A histidine sits in the middle of the binding site on this bacterial YCII-related domain-containing protein, with glutamates to one side and a cluster of phenylalanines to the other. A 73-residue minibinder meets this surface with its first helix and second strand. Every structure and outcome here is computed, and none has been measured.

Target sequence: MAKEIILYNLRADVKEEDYVKWCASYKGPLLLSLPGAKSFTLVKMMGGITGNGQKGTSPGPTGSPYQFIGIMDTTGLEEWGKAHETKAFKEEFFPQWFSKWVADFYVLGGVEVYYGEKK

Starting binder sequence: KKKKKDKRKIFIKSLIFSNKLGKVFEFTFRFTKEGKAWVFDIIKDIIWYFEKESKKSPDLQYIVEASELIEYQ

The binder helix runs from Trp38, beside target Glu4, past target His84 to Tyr49 and Phe50, which join the binder's Phe25 and Phe27 around target Phe98. Each mutant of the binder is compared with the reference, the best design so far.

Mutant p.Asp41Ser is predicted to behave as a greatly improved binder. Asp41 rests on target Gly81, with its negative charge close to that of Glu85. The neutral serine keeps the Gly81 contact and adds target His84, so relief of charge repulsion probably explains the gain. This mutant becomes the reference.

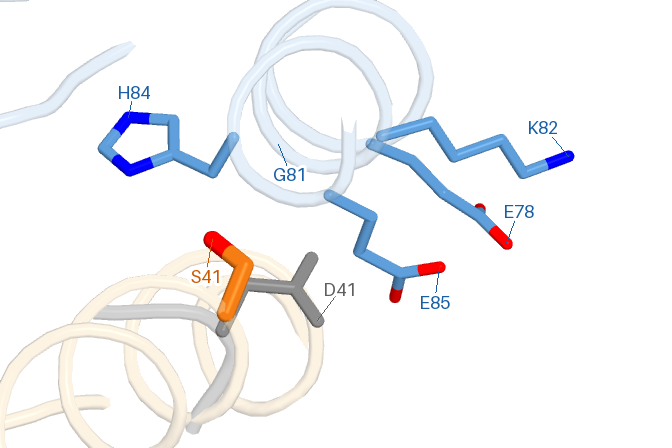
Replacement p.Asp41Ser, with the old side chain in gray, the new in orange, and target residues including Gly81, His84 and Glu85 in blue. These views use one predicted model apiece and draw its polar contacts as dashes; the discussion ignores those that don't recur across predictions.

Once p.Asp45Ser + p.Tyr49Leu is made, the modelled interaction is undermined. Ser45 hydrogen-bonds to the backbone of target His84 but lacks the aspartate's contacts with Phe89 and Phe94. Leu49 reaches target Phe94 while giving up Phe98 and Ser99. Reduced packing on the aromatic cluster may be responsible, through either replacement.

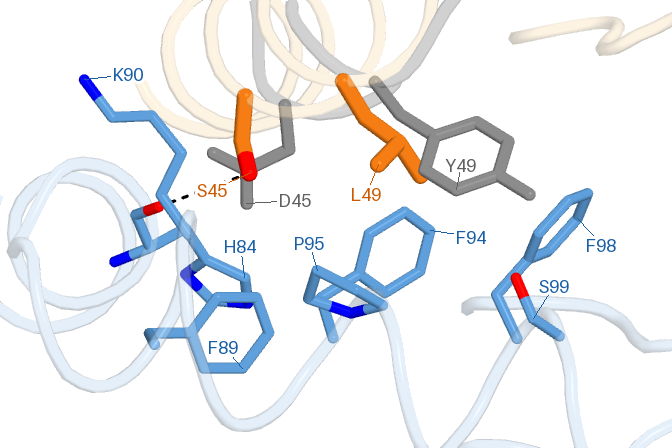
Replacements p.Asp45Ser + p.Tyr49Leu beside target His84, Phe89, Phe94 and Phe98.

The predicted grip of p.Trp38Met + p.Ile42Gln is far looser than before. In the reference, Trp38 hydrogen-bonds to target Glu4 and lies against Leu77, Val107, Leu108 and Gly109, whereas Ile42 only grazes the target. The mutant cannot be placed reliably. Loss of the large ring is a plausible cause, although the glutamine may contribute.

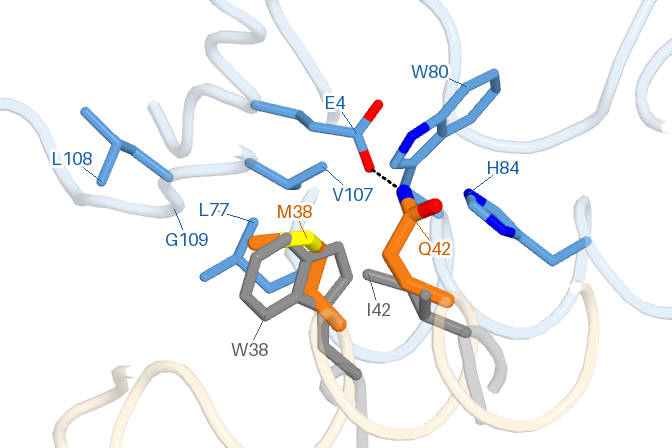
Replacements p.Trp38Met + p.Ile42Gln near target Glu4, Leu77, His84 and Val107.

Consider p.Trp48Met, which tends to worsen predicted binding. Tryptophan spans target Lys90 and Glu91, while methionine touches only Lys90. A broad ring seems to cover these long side chains better than a narrow, flexible chain does.

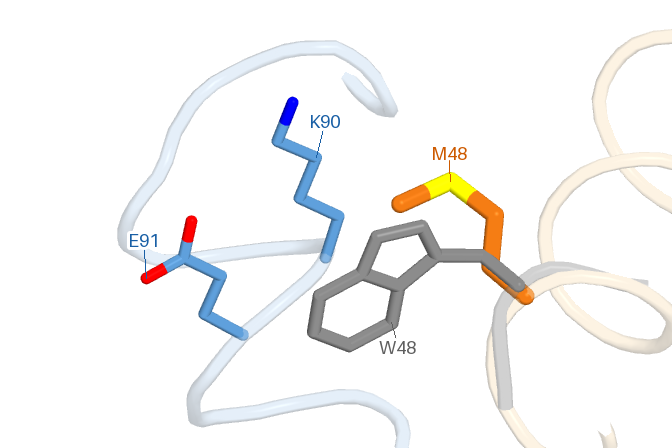
Replacement p.Trp48Met beside target Lys90 and Glu91.

The p.Phe27Trp mutant is expected to bind less avidly than the reference. Either ring at this strand position touches target Phe98 and Phe105, but binder Asp45 now loses its hydrogen bond to target His84 and its contact with Phe94. The larger ring may shift the seating of the helix.

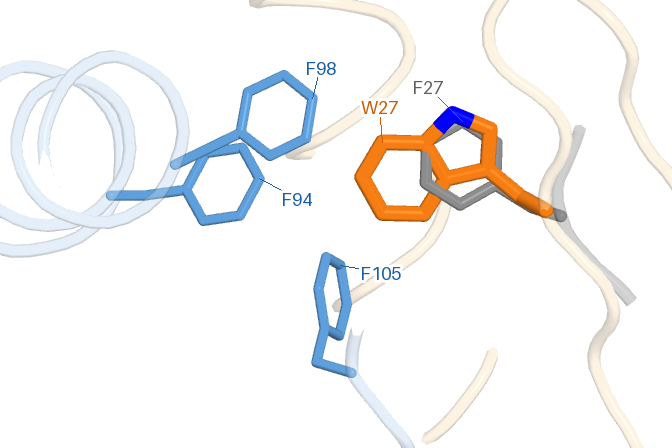
Replacement p.Phe27Trp with target Phe94, Phe98 and Phe105.

Mutant p.Ile42Leu + p.Asp45Val behaves in the prediction as an improved binder. Leu42 settles against target His84, which isoleucine only brushes. Val45 gives up the hydrogen bond to His84 and the contact with Phe89, and lies against target His84, Lys90 and Phe94. Binder Ser41 also gains a hydrogen bond to target Glu85, and binder Ala37 meets target Glu78. Nonpolar packing around the histidine appears favorable, though neither replacement can be credited alone. Both join Ser41 in the reference.

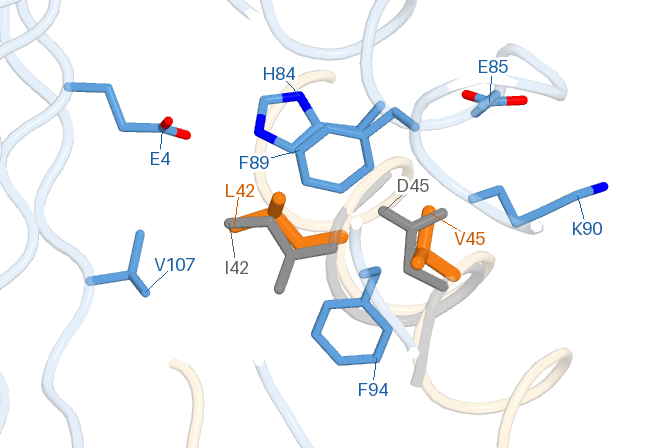
Replacements p.Ile42Leu + p.Asp45Val near target His84, Lys90 and Phe94.

Once p.Leu42Pro + p.Ile46Leu is made, the computed interaction is severely undermined. The reference has Leu42 on target His84 and Ile46 just within reach of target Phe94, but no dependable arrangement emerges for the mutant. Proline lacks the backbone hydrogen needed for helical hydrogen bonding and may distort the helix. The effect of Leu46 cannot be separated from this.

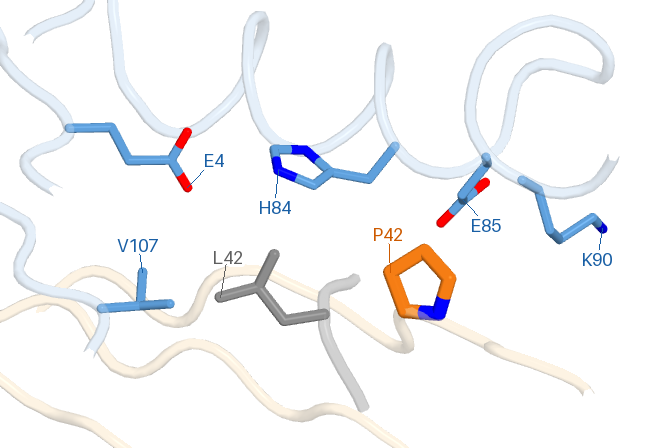
Replacement p.Leu42Pro near target Glu4, His84 and Val107.

The modelled grip of p.Ile46Arg is much looser than that of the reference. Ile46 scarcely meets target Phe94, yet arginine here leaves the binder without a well-defined position. A long, charged side chain probably cannot be accommodated beside the aromatic cluster, so light contact need not mean freedom to vary.

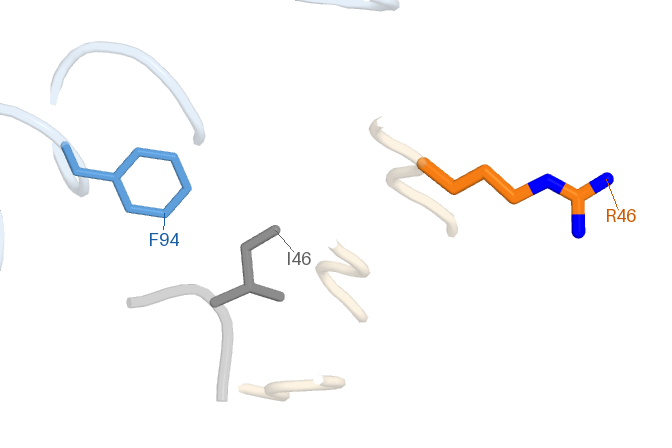
Replacement p.Ile46Arg, overlaid on the reference pose, beside target Phe94.

Consider p.Lys44Arg + p.Val45Trp, which is predicted to worsen binding sharply. Arg44 preserves the lysine's salt bridge to target Glu85. Trp45 exchanges target Lys90 for Phe89, and binder Ser41 loses its hydrogen bond and packing with Glu85. The bulk of tryptophan is a reasonable suspect, although it is not tested alone.

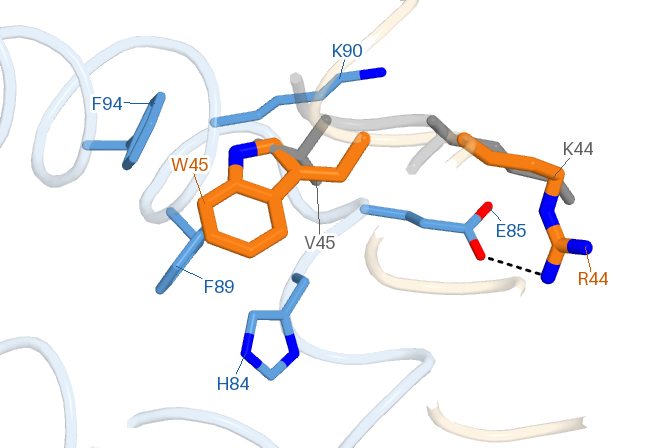
Replacements p.Lys44Arg + p.Val45Trp with target His84, Glu85, Phe89 and Lys90.

The p.Val45Tyr mutant is expected to bind about as well as the reference. Tyrosine also trades target Lys90 for Phe89, while binder Ser41 moves its hydrogen bond from target Glu85 to His84. Position 45 can therefore apparently accept a ring, and the serine's bond to Glu85 seems replaceable. The reference keeps valine.

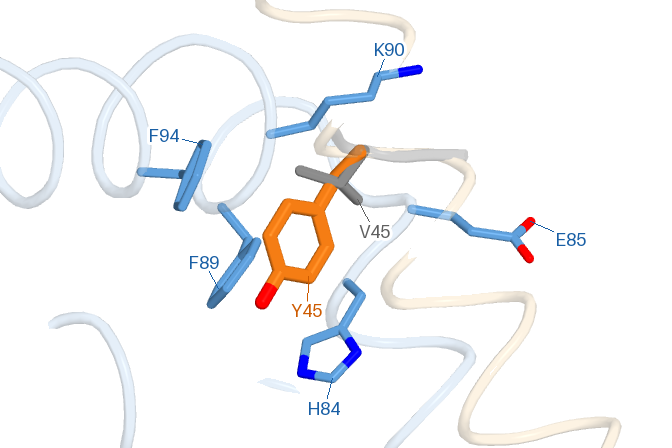
Replacement p.Val45Tyr among target His84, Phe89, Lys90 and Phe94.

Mutant p.Val45Trp + p.Glu71Ser is modelled as a badly compromised binder. Trp45 hydrogen-bonds to target His84 and touches Phe89 and Phe94, but binder Ala37 and Ser41 lose target Glu78 and Glu85, respectively. Position 71, on the binder's third strand, has no consistent target contact before or after. Both Trp45 mutants fare poorly, which suggests that the fused ring is too large here.

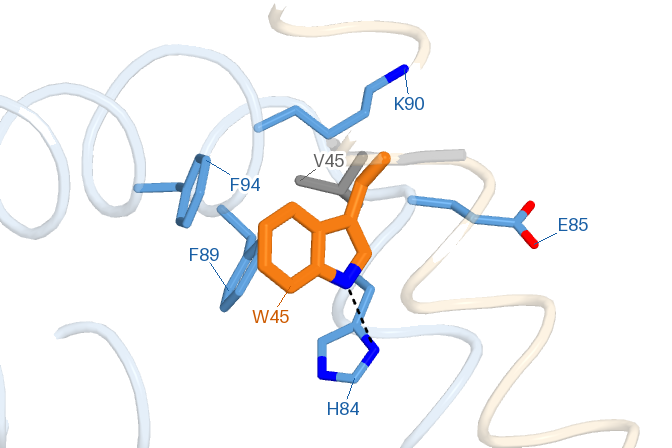
Replacement p.Val45Trp beside target His84, Glu85, Phe89 and Phe94.

Once p.Trp38Lys is made, the predicted interaction is weakened. Lysine forms a salt bridge with target Glu4 and touches Leu77 and Gly81, but leaves the target strand from Val107 to Gly109. The charge pair apparently does not repay the lost ring packing.

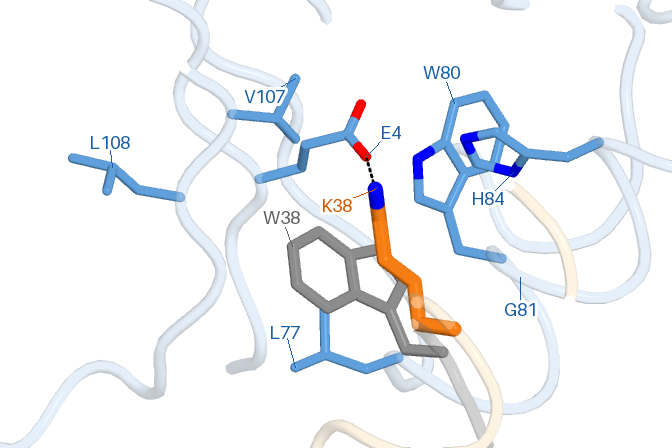
Replacement p.Trp38Lys with target Glu4, Leu77, Gly81 and Val107.

The computed grip of p.Tyr49Arg + p.Phe50Tyr is far looser than before. In the reference, Tyr49 covers target Phe94, Pro95 and Phe98, and Phe50 also meets Phe98. The mutant has no trustworthy placement from which to read contacts. Adding a charge and a hydroxyl to this nonpolar patch is probably costly, in unknown proportions.

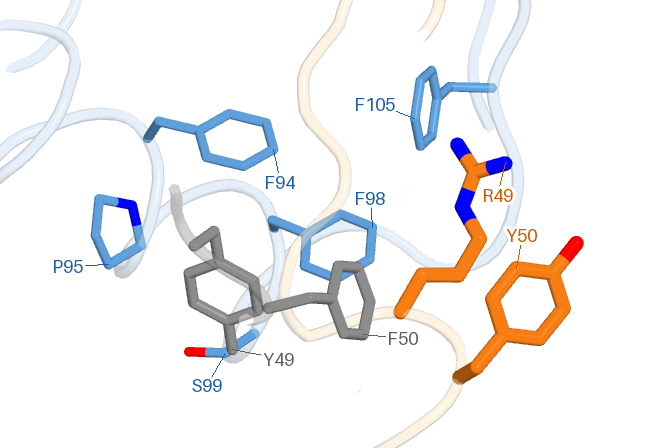
Replacements p.Tyr49Arg + p.Phe50Tyr, overlaid on the reference pose, near target Phe94, Pro95 and Phe98.

Consider p.Ala37Asn, which greatly worsens predicted binding. The alanine sits against target Glu78, and with asparagine the complex is no longer modelled with confidence. There may be too little room for a larger, polar side chain.

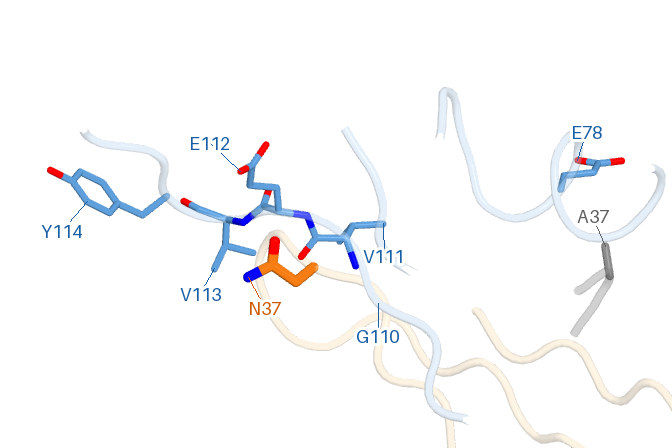
Replacement p.Ala37Asn, overlaid on the reference pose, near target Glu78 and Gly110 to Tyr114.

The p.Trp38Glu + p.Tyr49Trp mutant is expected to bind far less avidly than the reference. Glu38 loses the target strand from Val107 to Gly109 and brings a like charge close to Glu4. Trp49 retains the tyrosine's partners. The contacts thus point toward position 38, without clearing the other replacement.

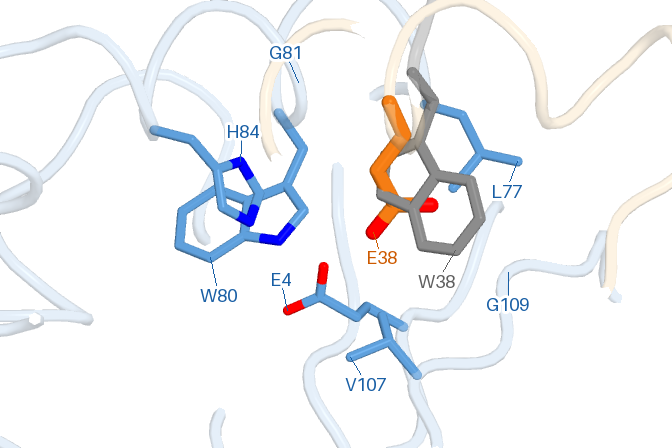
Replacement p.Trp38Glu beside target Glu4, Leu77 and Gly81.

Mutant p.Phe27Trp + p.Leu42Ser is predicted to behave as a severely compromised binder. Phe27 normally meets target Phe98 and Phe105, and Leu42 meets target His84, but the mutant's position is uncertain. Trp27 is unfavorable alone in an earlier reference, and the small, polar serine may add to the cost by removing packing on the histidine.

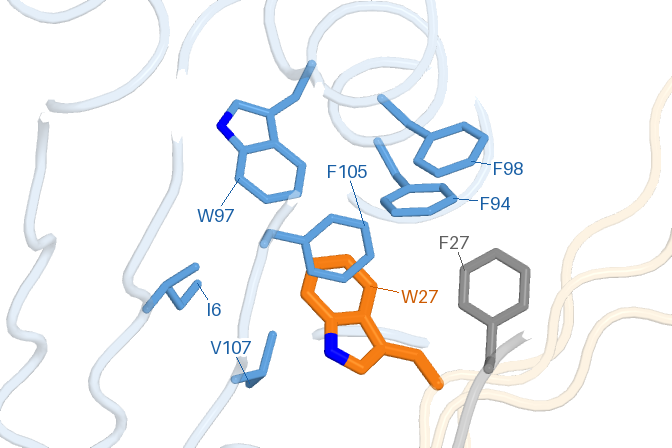
Replacement p.Phe27Trp, overlaid on the reference pose, near target Trp97, Phe98 and Phe105.

Once p.Val45His + p.Tyr49Phe is made, the modelled interaction is undermined. His45 gains target Phe89 but loses His84, and binder Ser41 switches its hydrogen bond from target Glu85 to His84. Phe49 keeps the tyrosine's contacts. Either poorer packing on the target histidine or the missing hydroxyl could account for the decline.

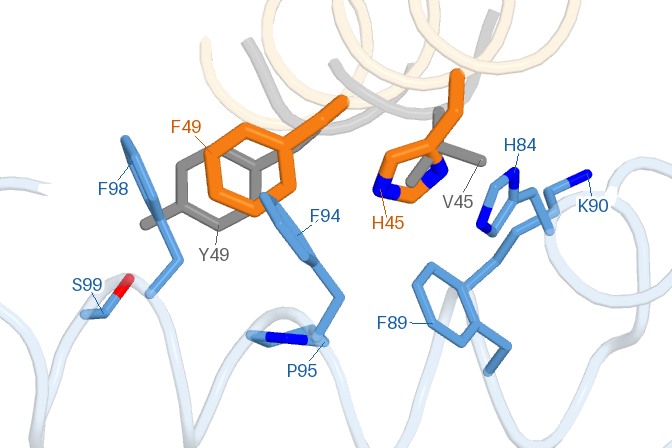
Replacements p.Val45His + p.Tyr49Phe with target His84, Phe89, Phe94 and Phe98.

The predicted grip of p.Trp38Tyr is tighter than before. Tyrosine keeps the hydrogen bond to target Glu4 and the contacts with Leu77 and Gly109, releases Val107 and Leu108, and adds Gly81. Binder Ile46 now rests on target Phe94. The Lys38 and Glu38 mutants also gain these contacts, so the advantage probably lies in combining them with an aromatic ring that donates a hydrogen bond. This replacement is kept.

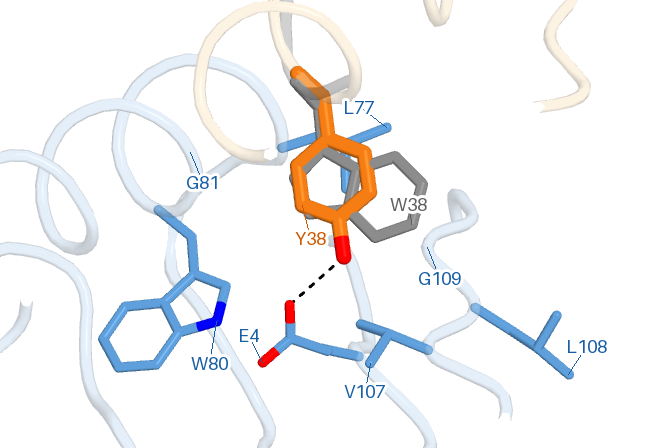
Replacement p.Trp38Tyr among target Glu4, Leu77, Gly81 and Gly109.

The best design overall is p.Trp38Tyr + p.Asp41Ser + p.Ile42Leu + p.Asp45Val, which is predicted to bind far better than the starting design.

Final binder sequence: KKKKKDKRKIFIKSLIFSNKLGKVFEFTFRFTKEGKAYVFSLIKVIIWYFEKESKKSPDLQYIVEASELIEYQ

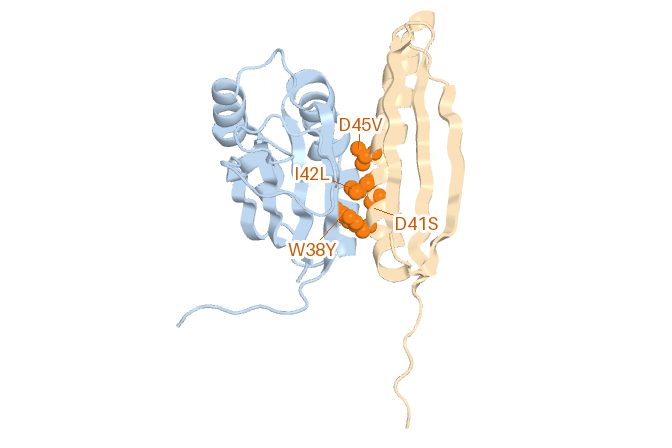
The final complex, with the target in pale blue, the binder in pale orange, and side chains that differ from the start as orange spheres.

Against this target, the predictions favor an unbroken binder helix with a largely nonpolar face. Binder position 38 does best with an aromatic hydrogen-bond donor for target Glu4, tyrosine ahead of tryptophan, next to a small Ala37. Near target Glu85, neutral Ser41 is preferred to aspartate, and Lys44 supplies a salt bridge. Around target His84, the favored pair is Leu42 with Val45, although Tyr45 serves about equally. Binder Trp48 covers target Lys90 and Glu91, while binder Phe25, Phe27, Ile46, Tyr49 and Phe50 enclose the target's phenylalanine cluster.

The predictions disfavor acidic side chains facing the target's glutamates, charges beside its aromatic patch, loss of the rings at binder positions 38 and 48, and extra bulk at 27 and 37. Proline at 42 and tryptophan at 45 also appear best avoided, although that evidence comes only from double mutants.